Variants of an antibody Fv against sporulation protein YlmC

The starting design was an antibody Fv modelled against sporulation protein YlmC from Bacillota. All structures here were computer models, and each effect on binding was predicted from them rather than measured.

Target sequence: METRIAELRYKEVISVEDGARYGYVGDMEVDLETGQVKALIVPGRRRFFGLFGREEDKIIPWNAVKRFGEDIILVET

Starting design: VH: EVQLVQSGAEVKKPGESLKISCKGSGYTYTKDPIGWVRQMPGKGLEWMGIIVIAVDYVRYSPSFQGQVTISADKSITTAYLQWSSLKASDTAMYYCARIKTQGERGFVDLWGQGTLVTVSS VL: DIVMTQTPLSSPVTLGQPASISCRSSQSLVSFLGINKLSWLQQRPGQPPRLLIYEASNRYSGVPDRFSGSGAGTDFTLKISRVEAEDVGVYYCMQSVQLPHTFGGGTKVEIK

Here is the predicted structure of the unmutated complex.
């Protein structure tokens, strides 16, 4: 099953263990030697419109991804 | 008001099948994981497995893998726990429990009233 | 699986006196996001469990302030500052850092 990177950005990353909503995919890490996706990147939130810095990005290893839904990426971390 | 409503008590004989239900309110809660928990008479609590109804994703605790089936009907926001052949050792109280999400945080906040299953000759 | 060990198994307490319940886990309960995924549940006689404390120390809505949780990593404590008659029941710790979720063996609190 294939998808396009742009379509992933409309899906919310949700943890199966505790239902935590990590946010939406903003980027990916790709192994340039193999072409494999290594991780999905959920950008950190900006505090006070960015005036007070930004939270760290969440790096979701690809092997943590368990299911794709219409509007959800289910992960087990 | 959000509630988990479970099907009523069951009295069964060994070898019979059974399907019990856990109905949640509100379609938006299909993304919250729902767990099934067993409490044998006089004993503690045991996680049996978990389902995310929105994507029909099930994970069983190892000791329950192959012993029960967890499933759902998304259209009515209902999770199910099912046995194909009951044993006397399946006699227990069965709870469903919701893991509520609040941003990046989740916690088990809501429990069904329980379904007592009695399996005896 | 993460093993959760509760002590004591039984805690008879004089009304109005404090109670303290310990929970130890075989592995760290700190999640991917740095949060201690330890909950405390109360089960009154004949009732389903209910949530008291989540994330080790956060009191759930409607839970009296005589209940408090503390600890991190692998060692956690639930305290009841003044036990009331309605606090009789079995208390469980539960980890939700990984599947399968696991519970402690329970601590029965009763009035002596």
């Amino acid at each position: 099953m294939e998808t396009r990177i742009a379509e992933l950005r409309y899906k919310e990353v949700i943890s199966v263990e505790d239902g935590a909503r990590y946010g939406y995919v903003g980027d990916m890490e790709v192994d340039l030697e193999t072409g494999q996706v290594k991780a999905l990147i959920v950008p950190g939130r900006r505090r006070f419109f960015g005036l007070f810095g930004r939270e760290e990005d969440k790096i979701i290893p690809w092997n943590a991804v368990k299911r794709f839904g219409e509007d959800i990426i289910l992960v087990e971390t | 008001e959000v509630q988990l409503v479970q099907s009523g008590a069951e009295v069964k004989k060994p070898g019979e099948s059974l399907k019990i239900s856990c109905k949640g309110s509100g379609y938006t809660y299909t993304k919250d994981p729902i767990g099934w928990v067993r409490q044998m008479p006089g004993k503690g609590l045991e996680w049996m497995g978990i389902i995310v109804i929105a994507v029909d994703y099930v994970r069983y605790s190892p000791s329950f893998q192959g012993q029960v089936t967890i499933s759902a009907d998304k259209s009515i926001t209902t999770a199910y726990l099912q046995w194909s052949s009951l044993k006397a050792s399946d006699t227990a109280m069965y709870y469903c429990a919701r893991i509520k999400t609040q941003g990046e945080r989740g916690f088990v906040d809501l429990w069904g009233q329980g379904t007592l299953v009695t399996v005896s000759s | 699986d993460i093993v959760m060990t509760q002590t004591p198994l039984s805690s008879p307490v004089t009304l109005g006196q404090p109670a303290s319940i310990s929970c130890r886990s075989s592995q760290s309960l700190v999640s991917f996001l740095g949060i201690n995924k330890l909950s405390w549940l109360q089960q009154r006689p004949g009732q389903p469990p209910r949530l008291l404390i989540y994330e080790a120390s956060n009191r759930y809505s409607g839970v009296p302030d005589r209940f408090s949780g503390s600890g991190a990593g692998t060692d956690f404590t639930l305290k009841i500052s003044r036990v009331e008659a309605e606090d009789v029941g079995v208390y469980y710790c539960m980890q939700s850092v990984q599947l399968p979720h696991t519970f402690g063996g329970g601590t029965k609190v009763e009035i002596k």

Antibody residues are labelled heavy or light and numbered sequentially along each chain. Heavy CDR1 and CDR3 and light CDR1 and CDR3 surrounded the target loop from Val16 to Arg21. Heavy CDR2 lay against the target strands bearing Arg67, Ile72 and Leu74, while light CDR1 also covered target Tyr22. Each mutant was made from the running best, initially this design, and compared with it.

1. Heavy K31F with heavy T101N came out about level in the prediction and was not kept. Heavy Lys31 had formed a salt bridge with target Asp71; phenylalanine gave this up, stayed against target Ile14 and reached Ile72. At heavy 101, a hydrogen bond to target Arg21 gave way to one with the Gly19 backbone. Gains and losses may have cancelled.

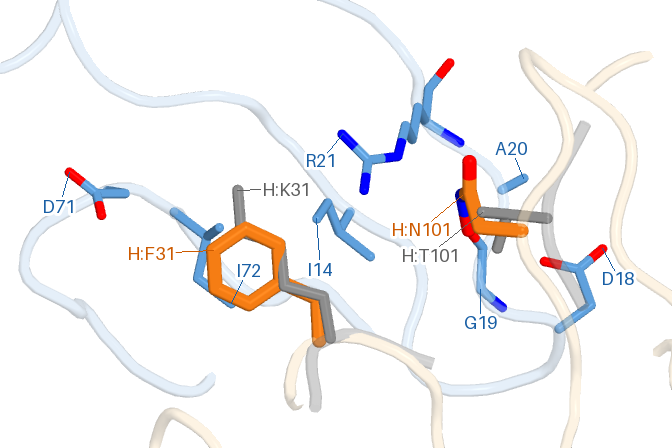
Heavy K31F and T101N near target Ile14, Gly19, Arg21, Asp71 and Ile72, with old side chains gray, new ones orange and target residues blue. The close-ups each come from a single predicted structure, whose polar contacts are dashed; only those that persist from model to model count as bonds in the text.

2. Light F32L left predicted affinity essentially unchanged and was set aside. The phenylalanine had rested against target Tyr22, Ile60 and Thr77, whereas leucine reached only Tyr22, suggesting that the ring's extra reach contributed little.

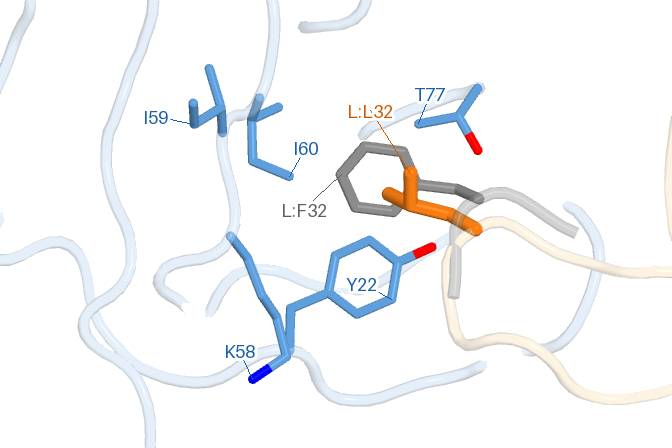
Light F32L beside target Tyr22, Ile60 and Thr77.

3. Heavy E104W performed much like the running best in silico and was dropped. Glutamate had formed a salt bridge with target Lys58 but also lain near the like-charged Glu55. Tryptophan only grazed target Ala20, Arg21 and Arg45, so it probably removed attraction and repulsion together while adding little packing.

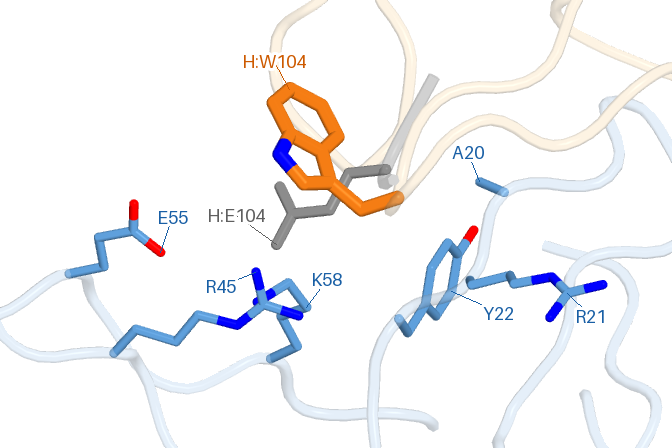
Heavy E104W among target Arg21, Arg45, Glu55 and Lys58.

4. For heavy Y57F with light F32N, the predicted effect was neutral, and neither was retained. Heavy Phe57 preserved the tyrosine's packing against target Val16, Lys66, Arg67 and Leu74, as suits a nearly identical ring. Light Asn32 exchanged aromatic packing for a hydrogen bond to target Thr77.

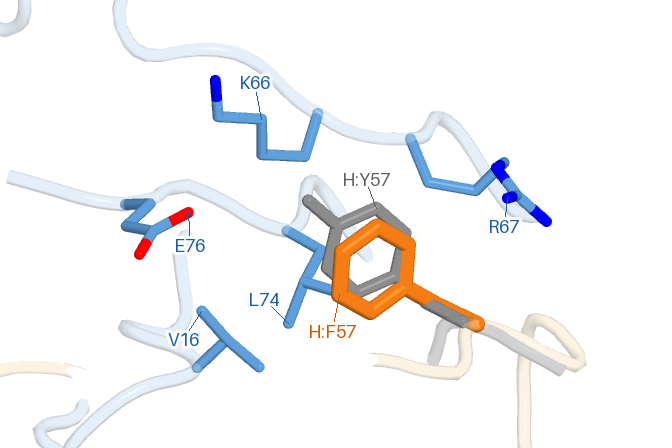
Heavy Y57F against target Val16, Lys66, Arg67 and Leu74.

5. Heavy P33H with heavy Y57Q gave a comparable predicted binder, leaving the running best in place. Heavy His33 kept proline's contacts and added hydrogen bonds to the target backbone at Ser15 and Val16. Heavy Gln57 hydrogen-bonded to target Arg67 but lost the ring's broader packing, and heavy Val55 and Asp56 lost their backbone hydrogen bonds to that arginine. One mutation may have offset the other.

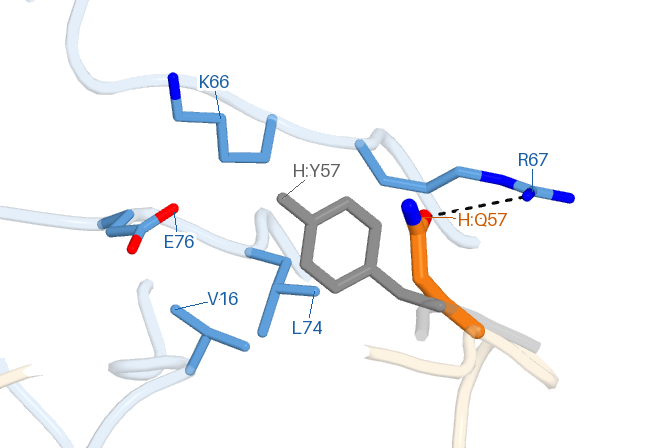
Heavy Y57Q near target Val16, Arg67 and Leu74.

6. Heavy Y57L with heavy I99V came out behind in the prediction and was discarded. Heavy Leu57 still met target Arg67 and Leu74 but no longer Val16 or Lys66, while heavy Val99 stayed against target Asp18. Reduced coverage at heavy 57, without a compensating gain like that in mutant 5, was a plausible cause, although neither mutation was tested alone.

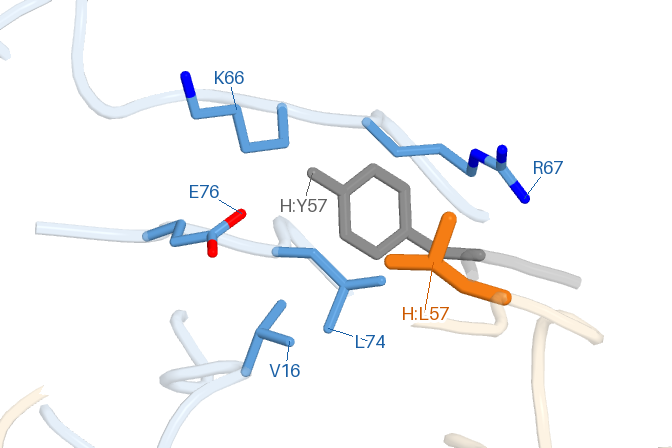
Heavy Y57L facing target Val16, Lys66, Arg67 and Leu74.

7. Heavy I99T outperformed the starting design in silico and became the running best. Like isoleucine, threonine lay against target Asp18, and a smaller, polar side chain may have been a better neighbour for that carboxylate, though it made no new hydrogen bond. Nearby, the backbone hydrogen bond with target Arg21 shifted from heavy Gly103 to heavy Glu104.

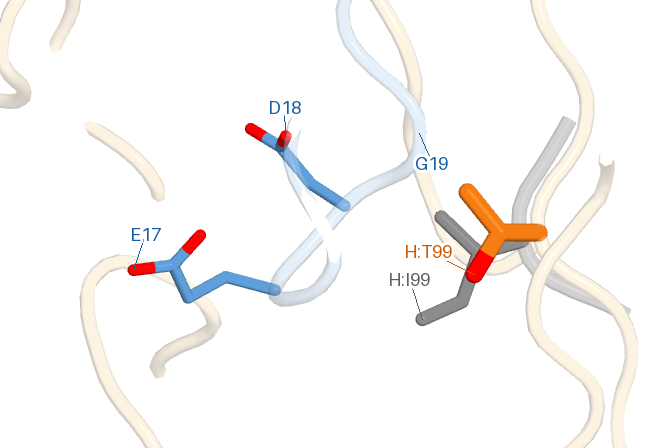
Heavy I99T beside target Glu17, Asp18 and Gly19.

8. Heavy K31F with heavy T101Q made a poorer predicted binder and was not kept. Heavy Phe31 again traded the salt bridge with target Asp71 for packing. Heavy Gln101 lost the hydrogen bond that threonine made to the target Gly19 backbone in the running best. Asparagine had made such a bond in mutant 1, which might explain the difference, but the two mutants also differed at heavy 99.

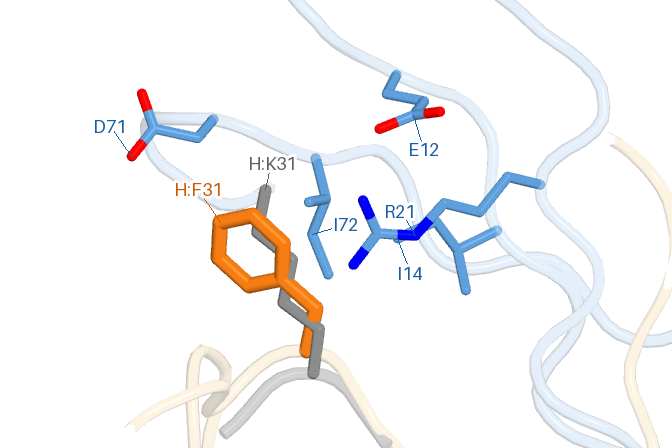
Heavy K31F near target Ile14, Asp71 and Ile72.

9. Light S96I was expected to enhance affinity and joined heavy I99T in the running best. Serine had scarcely reached target Glu17 and Asp18, whereas isoleucine settled against Asp18. The larger side chain probably filled spare room beside the loop.

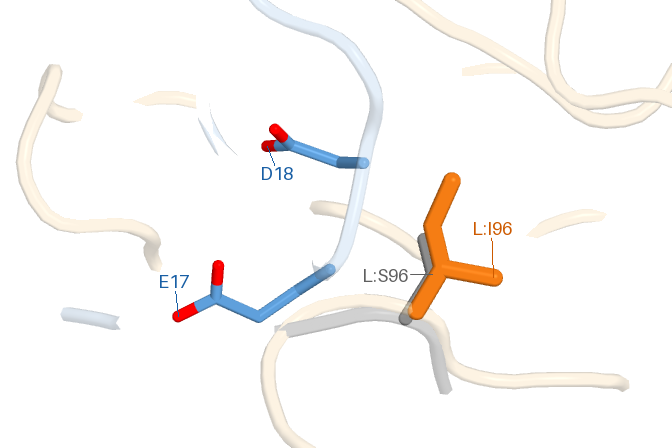
Light S96I next to target Glu17 and Asp18.

10. Light Q98K made no appreciable difference to the prediction and was left out. Lysine might in principle have paired with target Glu17, but like glutamine it only brushed that residue and formed no salt bridge.

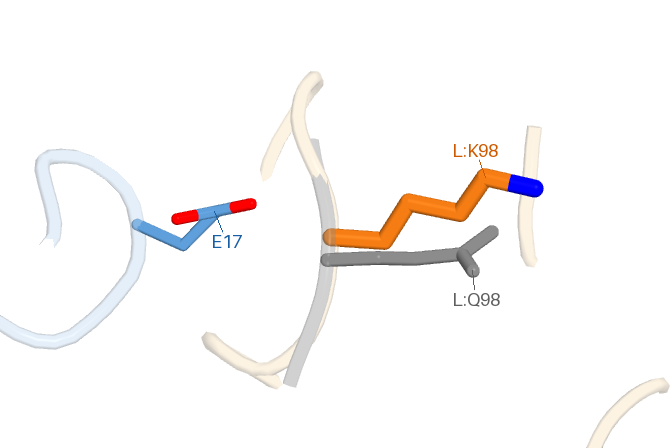
Light Q98K near target Glu17.

11. The predicted effect of heavy Y29D with light I35Y was positive, and both were carried forward. Heavy Tyr29 had lacked a consistent target contact, whereas aspartate formed a salt bridge with target Arg21, which lay close to the like-charged heavy Lys31. Light 35 made no lasting contact before or after. The new charge pair was the likelier explanation, but no mutant separated the two mutations.

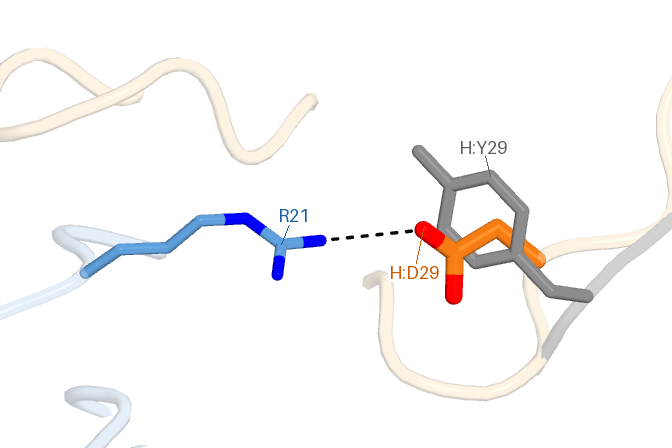
Heavy Y29D beside target Arg21.

12. Heavy G106A underperformed in silico, so glycine stayed. It had only skimmed target Asp18, Gly19 and Ala20, while alanine pressed against Asp18 and Ala20. Salt bridges appeared elsewhere, although heavy Pro33 lost contact with target Val16. These contacts did not readily explain the result; the methyl group may have crowded the site or strained heavy CDR3.

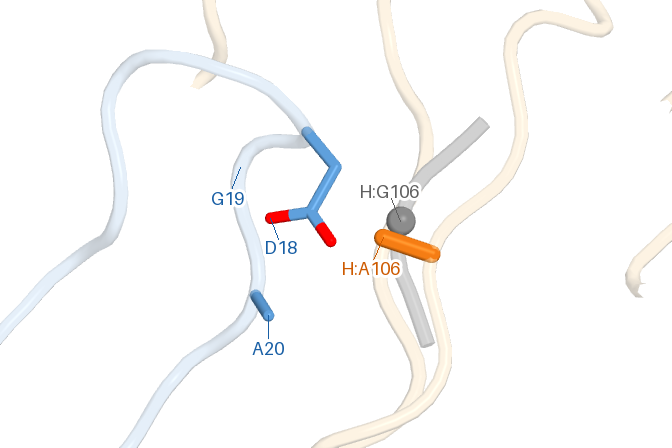
Heavy G106A against target Asp18, Gly19 and Ala20.

13. Heavy G103R with light S31L roughly matched the running best in the prediction and was not adopted. Heavy Gly103 had shared a backbone hydrogen bond with target Arg21; arginine instead lay against the like-charged target Arg45. A new backbone hydrogen bond between heavy Gln102 and target Gly19 may have helped compensate. Light 31 remained at the fringe of target Asp18.

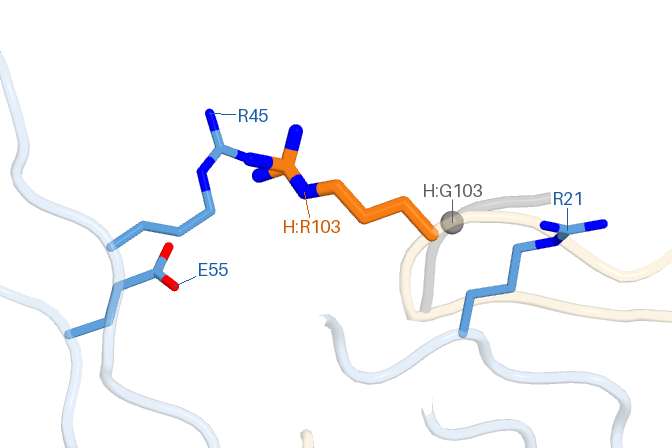
Heavy G103R among target Arg21, Arg45 and Glu55.

14. Heavy R59N was expected to leave affinity about the same and was set aside. Arginine's salt bridge with target Glu76 disappeared, as did the hydrogen bond from heavy Tyr57 to that glutamate. These polar contacts apparently added little, perhaps because water competed for them.

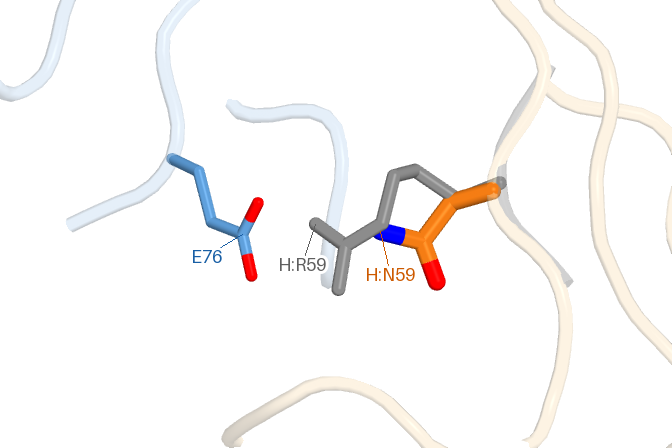
Heavy R59N near target Glu76.

15. Heavy E104G was neutral in silico and was not retained. Glycine lost both the salt bridge with target Lys58 and the unfavourable approach to Glu55, and made a backbone hydrogen bond with target Arg21. Together with mutant 3, this suggested that the glutamate offered little net benefit.

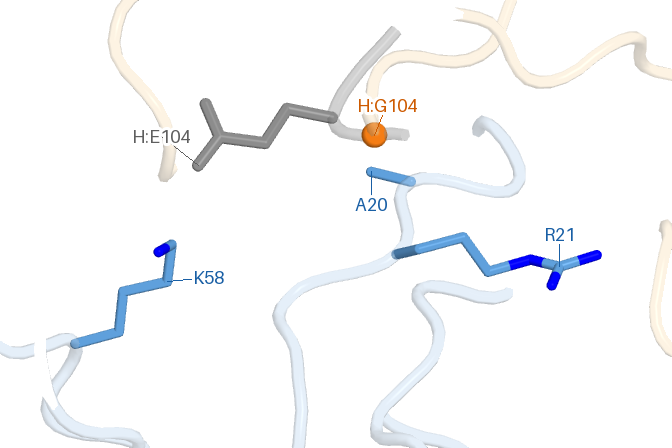
Heavy E104G beside target Ala20, Arg21 and Lys58.

16. Light L33M yielded a similar predicted binder, and leucine stayed. Both side chains rested against target Tyr22 and Lys58, consistent with an exchange between nonpolar residues of similar size.

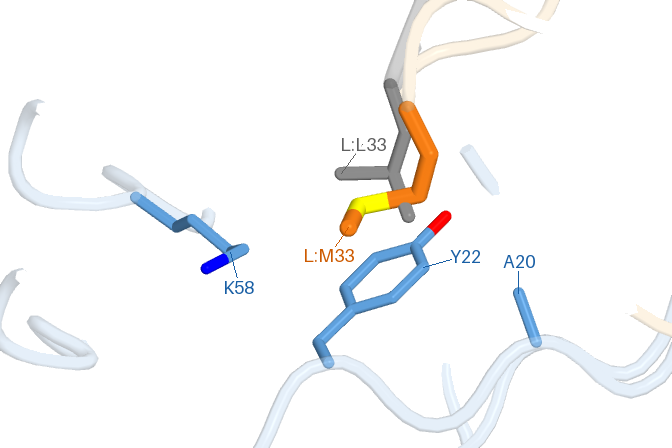
Light L33M against target Tyr22 and Lys58.

The best design overall was mutant 11, which carried heavy Y29D and I99T and light I35Y and S96I. It came out far ahead of the starting design in the prediction, with a confidently modelled interface.

Final design: VH: EVQLVQSGAEVKKPGESLKISCKGSGYTDTKDPIGWVRQMPGKGLEWMGIIVIAVDYVRYSPSFQGQVTISADKSITTAYLQWSSLKASDTAMYYCARTKTQGERGFVDLWGQGTLVTVSS VL: DIVMTQTPLSSPVTLGQPASISCRSSQSLVSFLGYNKLSWLQQRPGQPPRLLIYEASNRYSGVPDRFSGSGAGTDFTLKISRVEAEDVGVYYCMQIVQLPHTFGGGTKVEIK

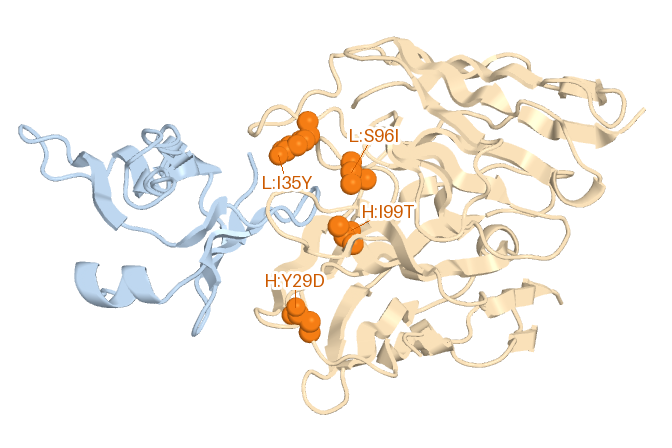
The final complex, with the target pale blue, the antibody pale orange and side chains that differ from the start as orange spheres.

The predictions favoured a close, chemically matched fit around the target loop from Val16 to Arg21. Target Asp18 was best served by a small polar residue at heavy 99 and a larger aliphatic one at light 96, alongside its salt bridge with light Lys37. Target Arg21 appeared to suit an acidic partner at heavy 29, although that was tested only with light I35Y. An aromatic ring at heavy 57 gave the broadest coverage of target Val16, Lys66, Arg67 and Leu74, and glycine was preferred to alanine at heavy 106.

The changes to avoid were added bulk at heavy 106 and the heavy pairs Y57L with I99V and K31F with T101Q. Heavy 59 and 104 and light 32, 33 and 98 tolerated the substitutions tried, but offered no predicted gain.